Student: How does a nanobody grip a surface where oily side chains sit among charged ones, when burying a polar group without a partner costs energy? My target is a polymerase beta nucleotidyltransferase domain-containing protein from Candidatus Paceibacterota.

Target: MTDLNIITSDFKDSDVSFVGLFGSRASGVHTAGSDYDFLIEFEPDKKYTMLDLSNLKGRLEKRLGASVDLVTTNSIHPYMKKNILSNIQVLYDTRSRSSFS

Starting nanobody: EVQLQASGGGLVQPGGSLRLSCAASGIIVRSVIMSWYRQAPGKQREVVATIFLFGFTLYQDSVEGRFTISRDMAKNTVYLQMNSLKPEDTAVYFCNAKRGTGGERQYWGQGTQVTVSS

Structure prediction before any mutation:
Amino acid sequence: MTDLNIITSDFKDSDVSFVGLFGSRASGVHTAGSDYDFLIEFEPDKKYTMLDLSNLKGRLEKRLGASVDLVTTNSIHPYMKKNILSNIQVLYDTRSRSSFS
Amino acid sequence: EVQLQASGGGLVQPGGSLRLSCAASGIIVRSVIMSWYRQAPGKQREVVATIFLFGFTLYQDSVEGRFTISRDMAKNTVYLQMNSLKPEDTAVYFCNAKRGTGGERQYWGQGTQVTVSS
Repeated sequence: MTDLNIITSDFKDSDVSFVGLFGSRASGVHTAGSDYDFLIEFEPDKKYTMLDLSNLKGRLEKRLGASVDLVTTNSIHPYMKKNILSNIQVLYDTRSRSSFS
Repeated sequence: EVQLQASGGGLVQPGGSLRLSCAASGIIVRSVIMSWYRQAPGKQREVVATIFLFGFTLYQDSVEGRFTISRDMAKNTVYLQMNSLKPEDTAVYFCNAKRGTGGERQYWGQGTQVTVSS
């Protein structure tokens, strides 16, 4: 948890309005090599491209030292749904972004 | 201070409908993740439906297609419309709000009993 605060600026710089952690790291069964699984949502008026997502993913991977999977609401596969519902942890929200502006 | 007041439970026959309400004060429902949980006797509390601050919803498989979570910004209230109710849906239902890094700040409402009995 504490380590994940270091990536807040990466999300804010990309106009992300919500970040939630799910997957093995949210449920506590992870290893040091486990992926980070983030559910993200952009600001309502943000138009984003696949390049934007790829750049964000790359920056996060460098900072965290592990693979990162960025999931948007349009890319939630049915097999992820149960884990998201059961384990989602809010890392960042609109209010945190307002505090930094 | 944050308060969540859940209401609308009751006794209903299988196939019936109920709408639960969760009136919030001290937070704005659009600015947080709102969820409905339920707890049957002797079981752990489980998430049933979630509405994210940006309006996206997710449902537990057992209720998808039957339950709808929604919110009314003007009344600062979250709803759970429950249709085609089954005996398995019998539980105490709670509303929940999550905000902050790591979900550290959670707020729970008082439960409302839903009983589905033939």

Tutor: The structures and binding changes we discuss are all computed, not measured. Numbering is sequential along each chain, with no antibody scheme. Initially, binder I33, F52 and F54 gather around target F18, while binder L58 meets the target helix bearing K81, I84 and L85. Binder D61 and E64 form salt bridges with target K81.

Student: Does T to L at position 101, in CDR3, make a weaker binder?

Tutor: No, the prediction is about equivalent. Either side chain rests against target L91, so the extra hydrocarbon finds no new partner. The starting sequence remains our working design.

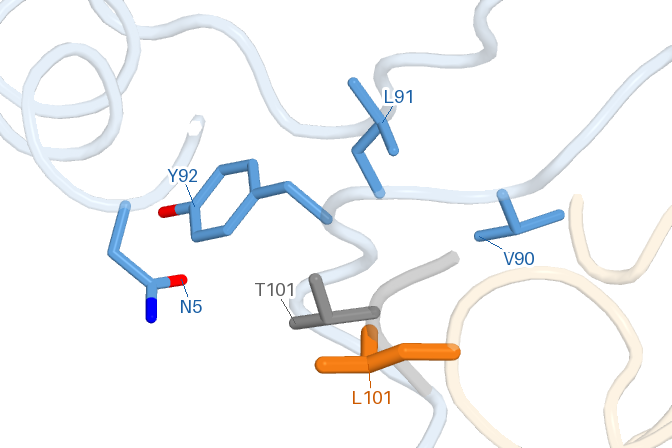
T to L at binder position 101 beside target V90, L91 and Y92, with the old side chain gray, the new one orange and target residues blue. In every panel, a dashed line is a polar contact in that particular model; some don't hold up in repeat predictions, and the text doesn't count them.

Student: With I to A at position 33 and G to V at 102, should binding hold, rise or fall?

Tutor: It is predicted to hold. In CDR1, A33 gives up the packing on target F18 and V90, while V102 only grazes target N5. New contacts elsewhere, including binder L53 with target D93, may compensate. Neither substitution is kept.

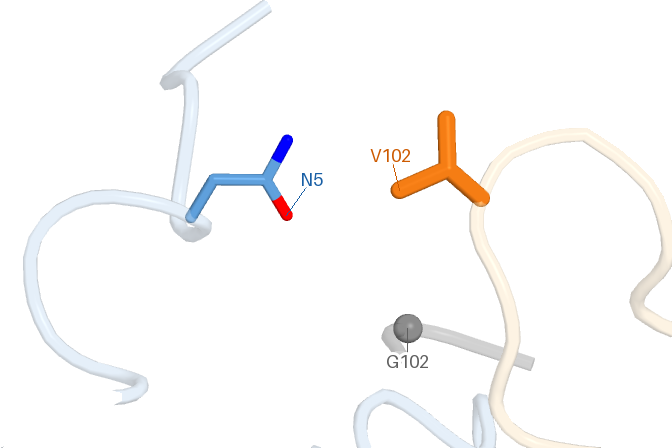
G to V at position 102 near target N5, with the old binder laid onto the new pose.

Student: Does F to Y at position 52, in CDR2, bind more tightly than the working design?

Tutor: No, predicted binding is far weaker, so F52 stays. Its ring lies against target F18 and L39, whereas the variant has no reliable pose. Tyrosine adds only a hydroxyl, which I infer is crowded or lacks a partner in that oily spot.

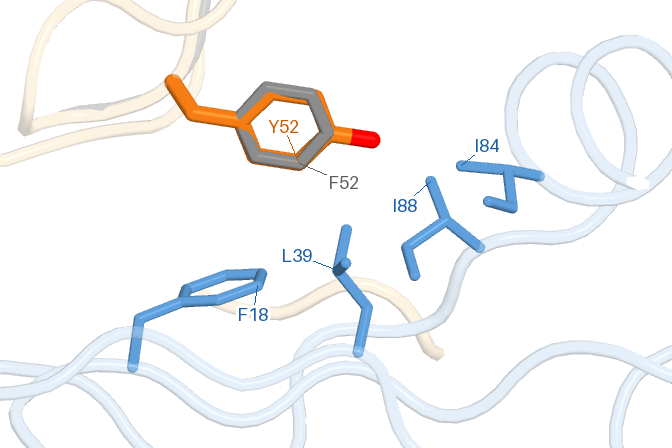
F to Y at position 52, laid onto the earlier pose near target F18 and L39.

Student: How does L to Q at position 58, with Y to W at 59, rank?

Tutor: Far below the working design in predicted binding, and we discard it. Binder L58 sits against target K81, I84 and L85, which suit a nonpolar neighbor, while Y59 only skims that helix. The variant cannot be placed confidently, and either the polar glutamine or the bulky tryptophan could be responsible.

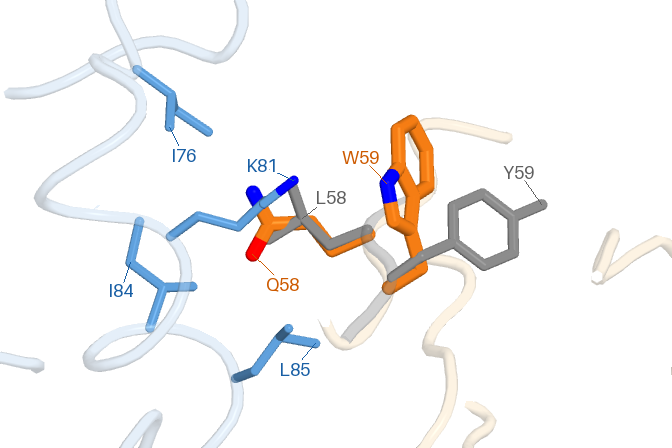
L to Q at position 58 and Y to W at 59, laid onto the earlier pose near target K81, I84 and L85.

Student: Do S to N at position 31 and F to S at 54 weaken binding?

Tutor: They are predicted to strengthen it, and both enter the working design. Binder S31 had no steady partner, but N31 packs against target R95 and hydrogen-bonds to its backbone. S54 trades the ring's contacts with target F18, E41 and T73 for side-chain and backbone hydrogen bonds to E41. A hydroxyl plausibly suits that carboxylate, though this round cannot divide the credit.

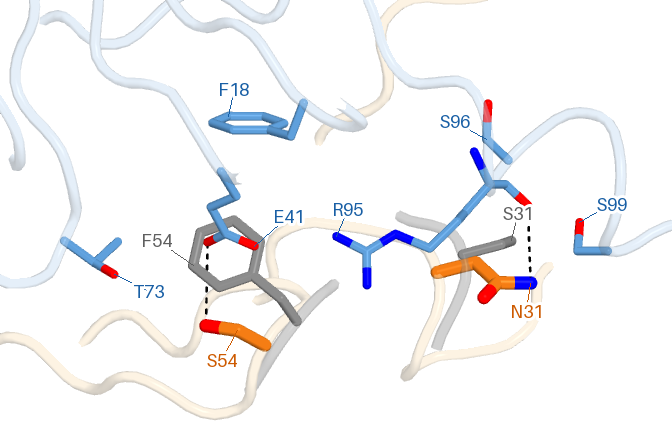
F to S at position 54 and S to N at 31, with target F18, E41, T73 and R95.

Student: Is L to Y at position 58 expected to keep, gain or lose binding?

Tutor: To lose a great deal, with no trustworthy pose, so L58 stays. Tyrosine is larger and glutamine more polar, so both results fit the idea that the target helix prefers a compact hydrocarbon here.

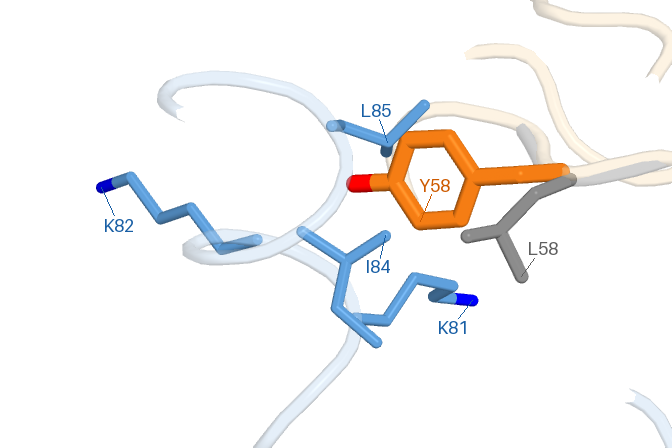
L to Y at position 58, laid onto the earlier pose near target K81, I84 and L85.

Student: Does F to Y at position 52, with G to L at 100, bind more tightly?

Tutor: No, it is predicted far weaker and is dropped. Binder F52 was touching target L39, and G100 lay loosely by target V90, L91 and D93. No convincing pose emerges. Tyrosine alone did this before, so we learn little about leucine at 100.

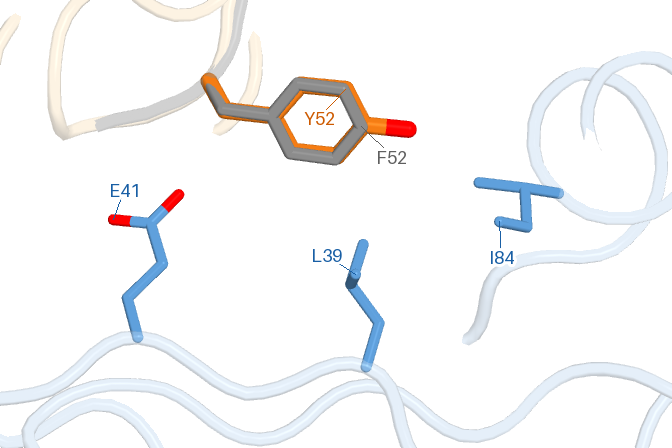
F to Y at position 52, laid onto the earlier pose near target L39, E41 and I84.

Student: Where does I to L at position 33 rank?

Tutor: Far above the working design in the predictions, so L33 is adopted. It touches the same target F18 and V90, but the surroundings shift. Binder F52 reaches target I88, K98 meets target V90, and the G100 backbone bonds to target D93, although L58 leaves target L85. Moving the side chain's branch point may let neighboring loops settle better.

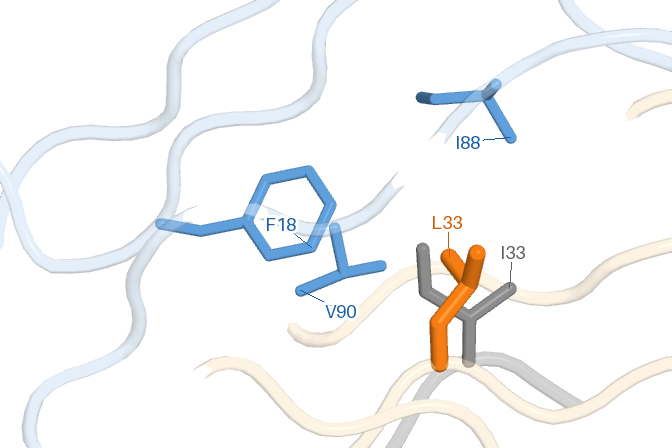
I to L at position 33, with target F18, I88 and V90.

Student: Do I to Q at position 28 and N to D at 31 make a weaker binder?

Tutor: Just an equivalent one, as modelled, and neither is kept. Q28 loosens the contact with target S99, and D31 loses the packing and backbone bond with target R95. Binder L58 regains target L85, perhaps offsetting this. Placing an acid near the target's arginines yields no salt bridge here.

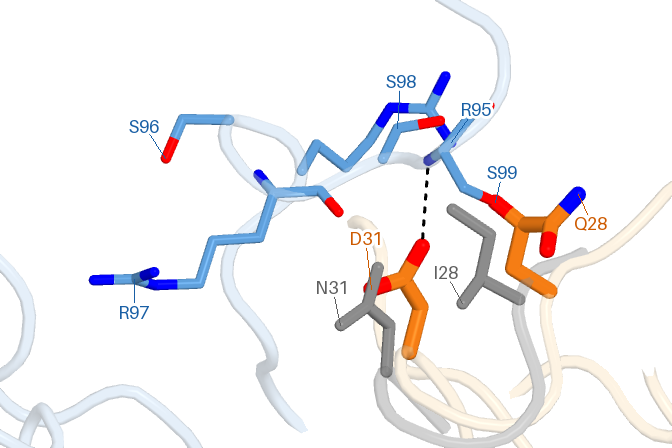
N to D at position 31 and I to Q at 28, along target R95 to S99.

Student: What is expected of S to N at position 54: a gain, a loss or neither?

Tutor: Likely neither, so S54 stays. Asparagine keeps the backbone bond to target E41, while its side chain rests on E41 and bonds to target T73. Binder E104 loses its hold on target V90. Either small polar residue seems acceptable at 54.

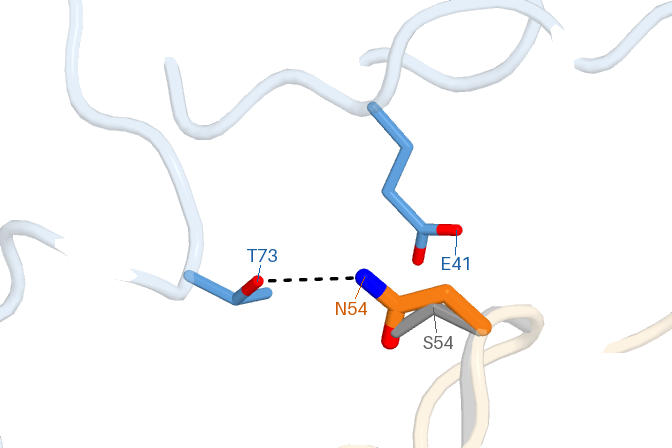
S to N at position 54, with target E41 and T73.

Student: Does R to G at position 99, with E to G at 104, tighten binding?

Tutor: No, the prediction is weaker, and both original residues stay. Binder R99 lay against target S96, while E104 packed on target Q89 and V90 and hydrogen-bonded to the V90 backbone. The glycines make only glancing contact, and binder G100 loses its bond to target D93. A floppier CDR3 may contribute.

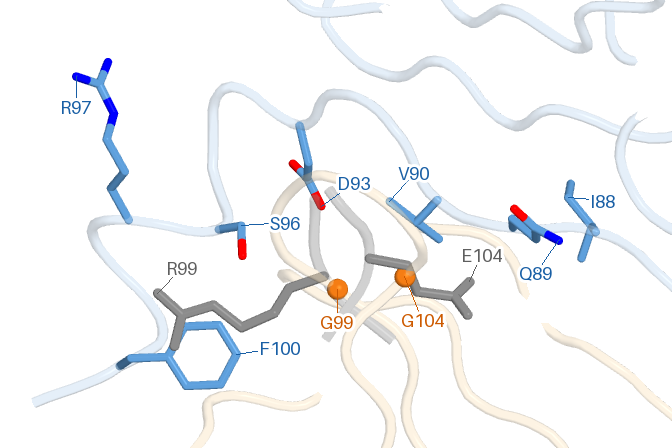
R to G at position 99 and E to G at 104, with target Q89, V90 and S96.

Student: How would you rank L to P at position 53 with T to G at 101?

Tutor: Above the working design in predicted binding, so both carry forward. P53 keeps the contact with target F18, and G101, like the threonine by now, only brushes target L91. Binder L33 gains target I88, L58 regains target L85 and R99 meets target R97, while E104 loses its bonds to target V90. Proline may steady CDR2, or glycine may let CDR3 adjust.

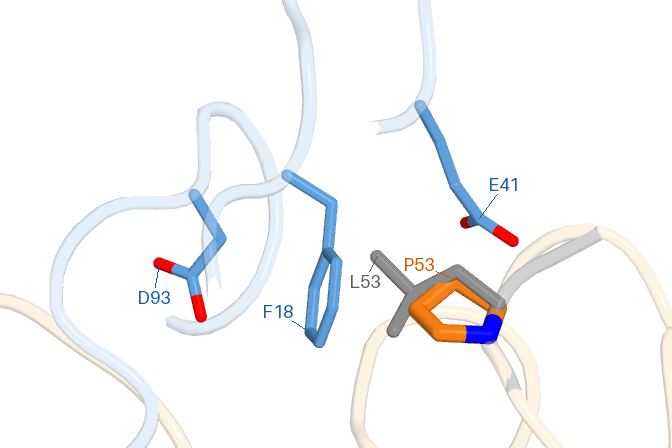
L to P at position 53, with target F18, E41 and D93.

Student: Does F to L at position 56 weaken binding?

Tutor: It is predicted to be about equivalent, and F56 stays. The ring spans target T73 and I76, whereas leucine reaches only T73. That extra reach apparently matters little.

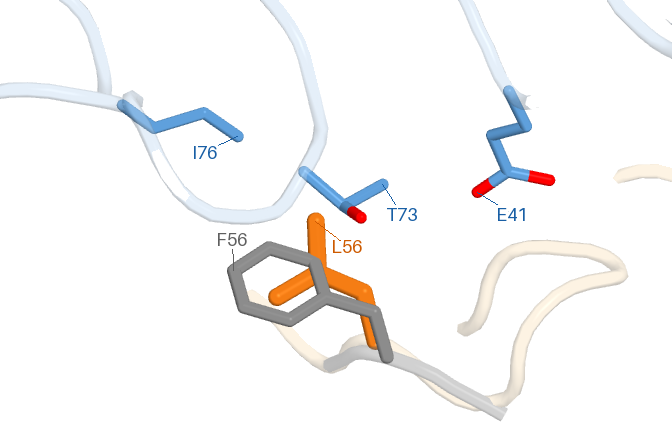
F to L at position 56, with target T73 and I76.

Student: Should T to F at position 50, with G to P at 101, keep, gain or lose binding?

Tutor: It is likely to gain, and both join the working design. Binder T50 scarcely reached target L85, but F50 covers target I84, L85 and I88, an oily patch suited to a ring. P101 packs against target L91 and makes a backbone bond to target R97, as binder G102 loses its own. Either substitution could drive the improvement.

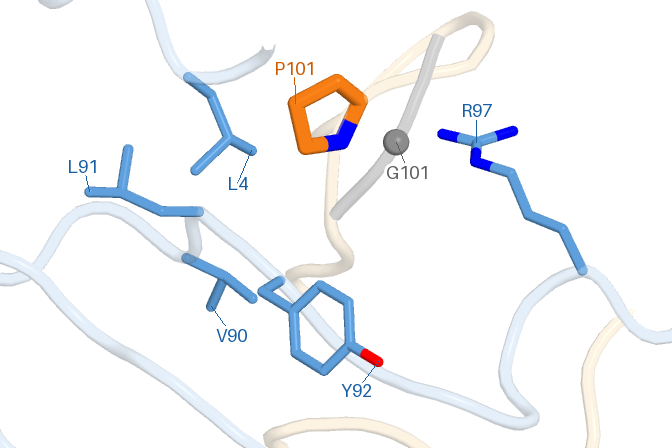
G to P at position 101, with target V90, L91, Y92 and R97.

Student: Does F to Y at position 52, with F to S at 56, bind more tightly?

Tutor: No, computed binding is far weaker, with no dependable pose, and we keep neither. Binder F52 was contacting target F18, L39 and T73, and F56 target T73 and I76. The hydroxyl at 52 is again the suspect, so serine at 56 cannot be judged separately.

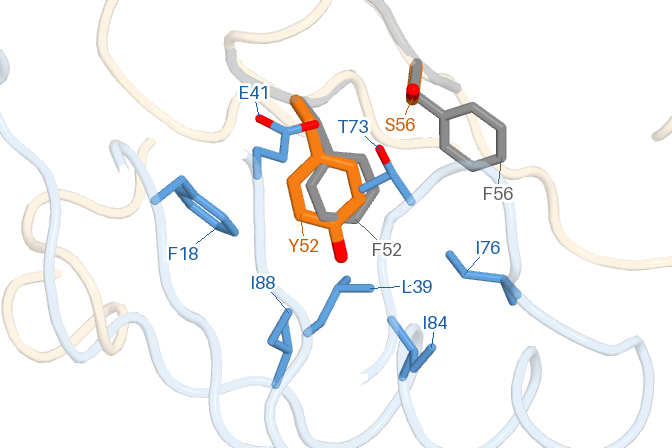
F to Y at position 52 and F to S at 56, laid onto the earlier pose near target F18, L39, T73 and I76.

Student: Where do N to R at position 31 and E to Y at 104 rank?

Tutor: Below the working design in predicted binding, so they are dropped. R31 lies along target T94, R95 and S96 but lacks asparagine's bond to the R95 backbone. Y104 loses the backbone bond to target R97. Binder R99 also moves close to target R95, so crowded positive charge may contribute, though neither substitution is isolated.

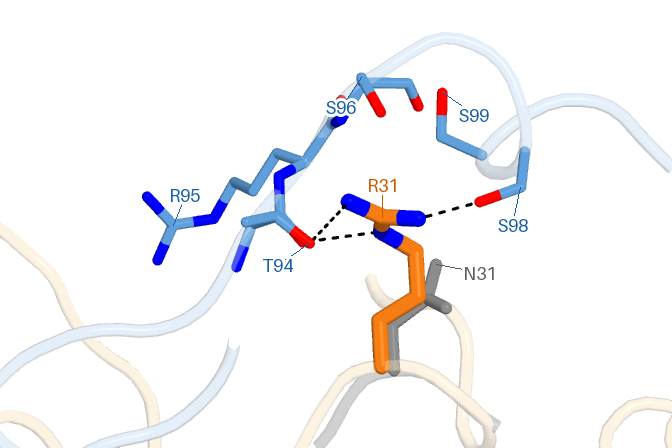
N to R at position 31, with target T94, R95 and S96.

Student: Does G to L at position 102 make a weaker binder?

Tutor: Yes, by prediction, so G102 stays. The glycine hardly touched target R97. Leucine reaches target N5, but binder P101 loses target L91 and R97, and R105 loses its bond to the target V90 backbone. Valine was tolerated in an earlier pair, so the trouble may be specific to leucine or to this loop arrangement.

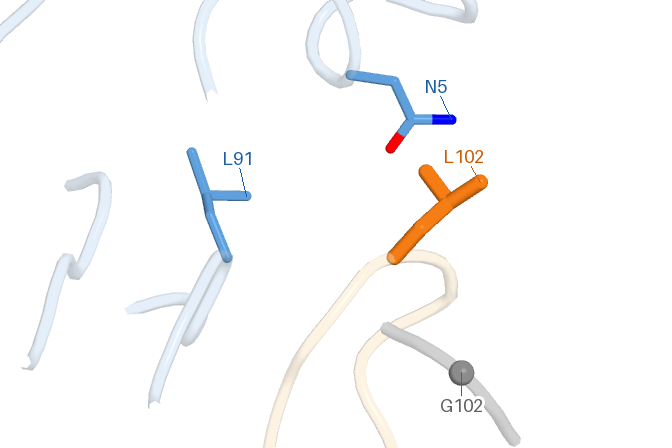
G to L at position 102 near target N5 and L91, with the old binder laid onto the new pose.

Student: Is R to G at position 99, alone, expected to keep, gain or lose binding?

Tutor: To lose it, so R99 stays. Despite the nearby like charge, that arginine packs against target S96 and R97 and bonds to the S96 backbone. Glycine does neither, and the bonds from binder N31 to target R95 and binder G100 to target D93 also disappear. R99 seems to help organize this region.

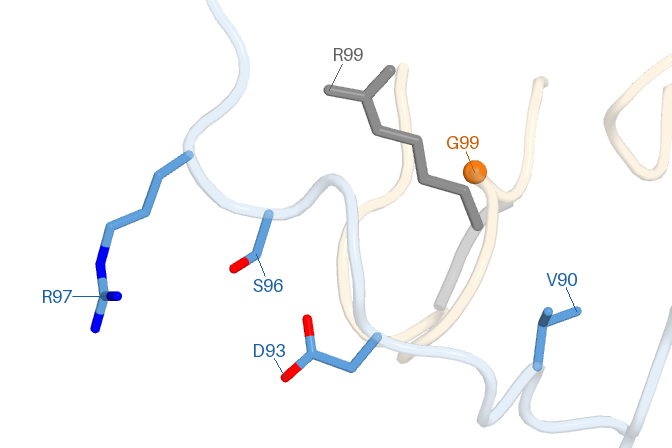
R to G at position 99, with target D93, S96 and R97.

Student: Which design comes out best overall?

Tutor: The working design, with N31, L33, F50, P53, S54 and P101. It is predicted to bind far better than the start, with a confidently modelled interface.

Final nanobody: EVQLQASGGGLVQPGGSLRLSCAASGIIVRNVLMSWYRQAPGKQREVVAFIFPSGFTLYQDSVEGRFTISRDMAKNTVYLQMNSLKPEDTAVYFCNAKRGPGGERQYWGQGTQVTVSS

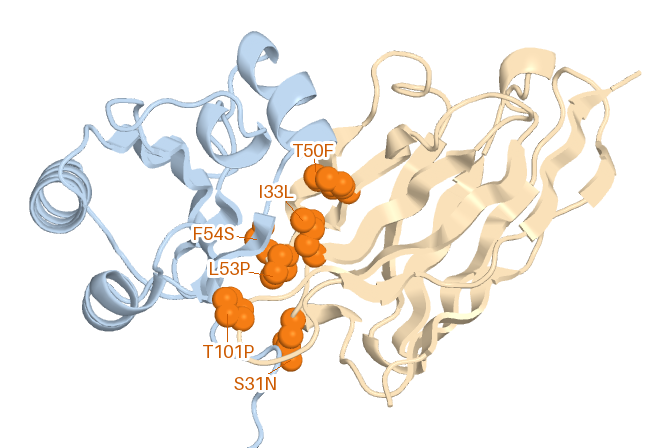
The whole final complex, with the target pale blue, the binder pale orange and side chains that differ from the start as orange spheres.

Student: So what does this target want from a binder?

Tutor: The predictions favor a closely fitted nonpolar core: binder L33 against target F18 and V90, F52 against target F18 and L39, and L58 against the target helix. F50 extends that core and P53 borders it, though each arrived with a second substitution. Position 56 accepts phenylalanine or leucine.

Around the core, they favor serine or asparagine at 54 facing target E41, and arginine at 99 along target S96 and R97. The best model also has binder N31 bonding to target R95, P101 on target L91, and D61 and E64 paired with target K81, although those two acids were never varied.

They disfavor tyrosine at 52 or 58 most clearly, then glycine at 99 and leucine at 102. Even within the oily core, shape appears to matter as much as hydrophobicity.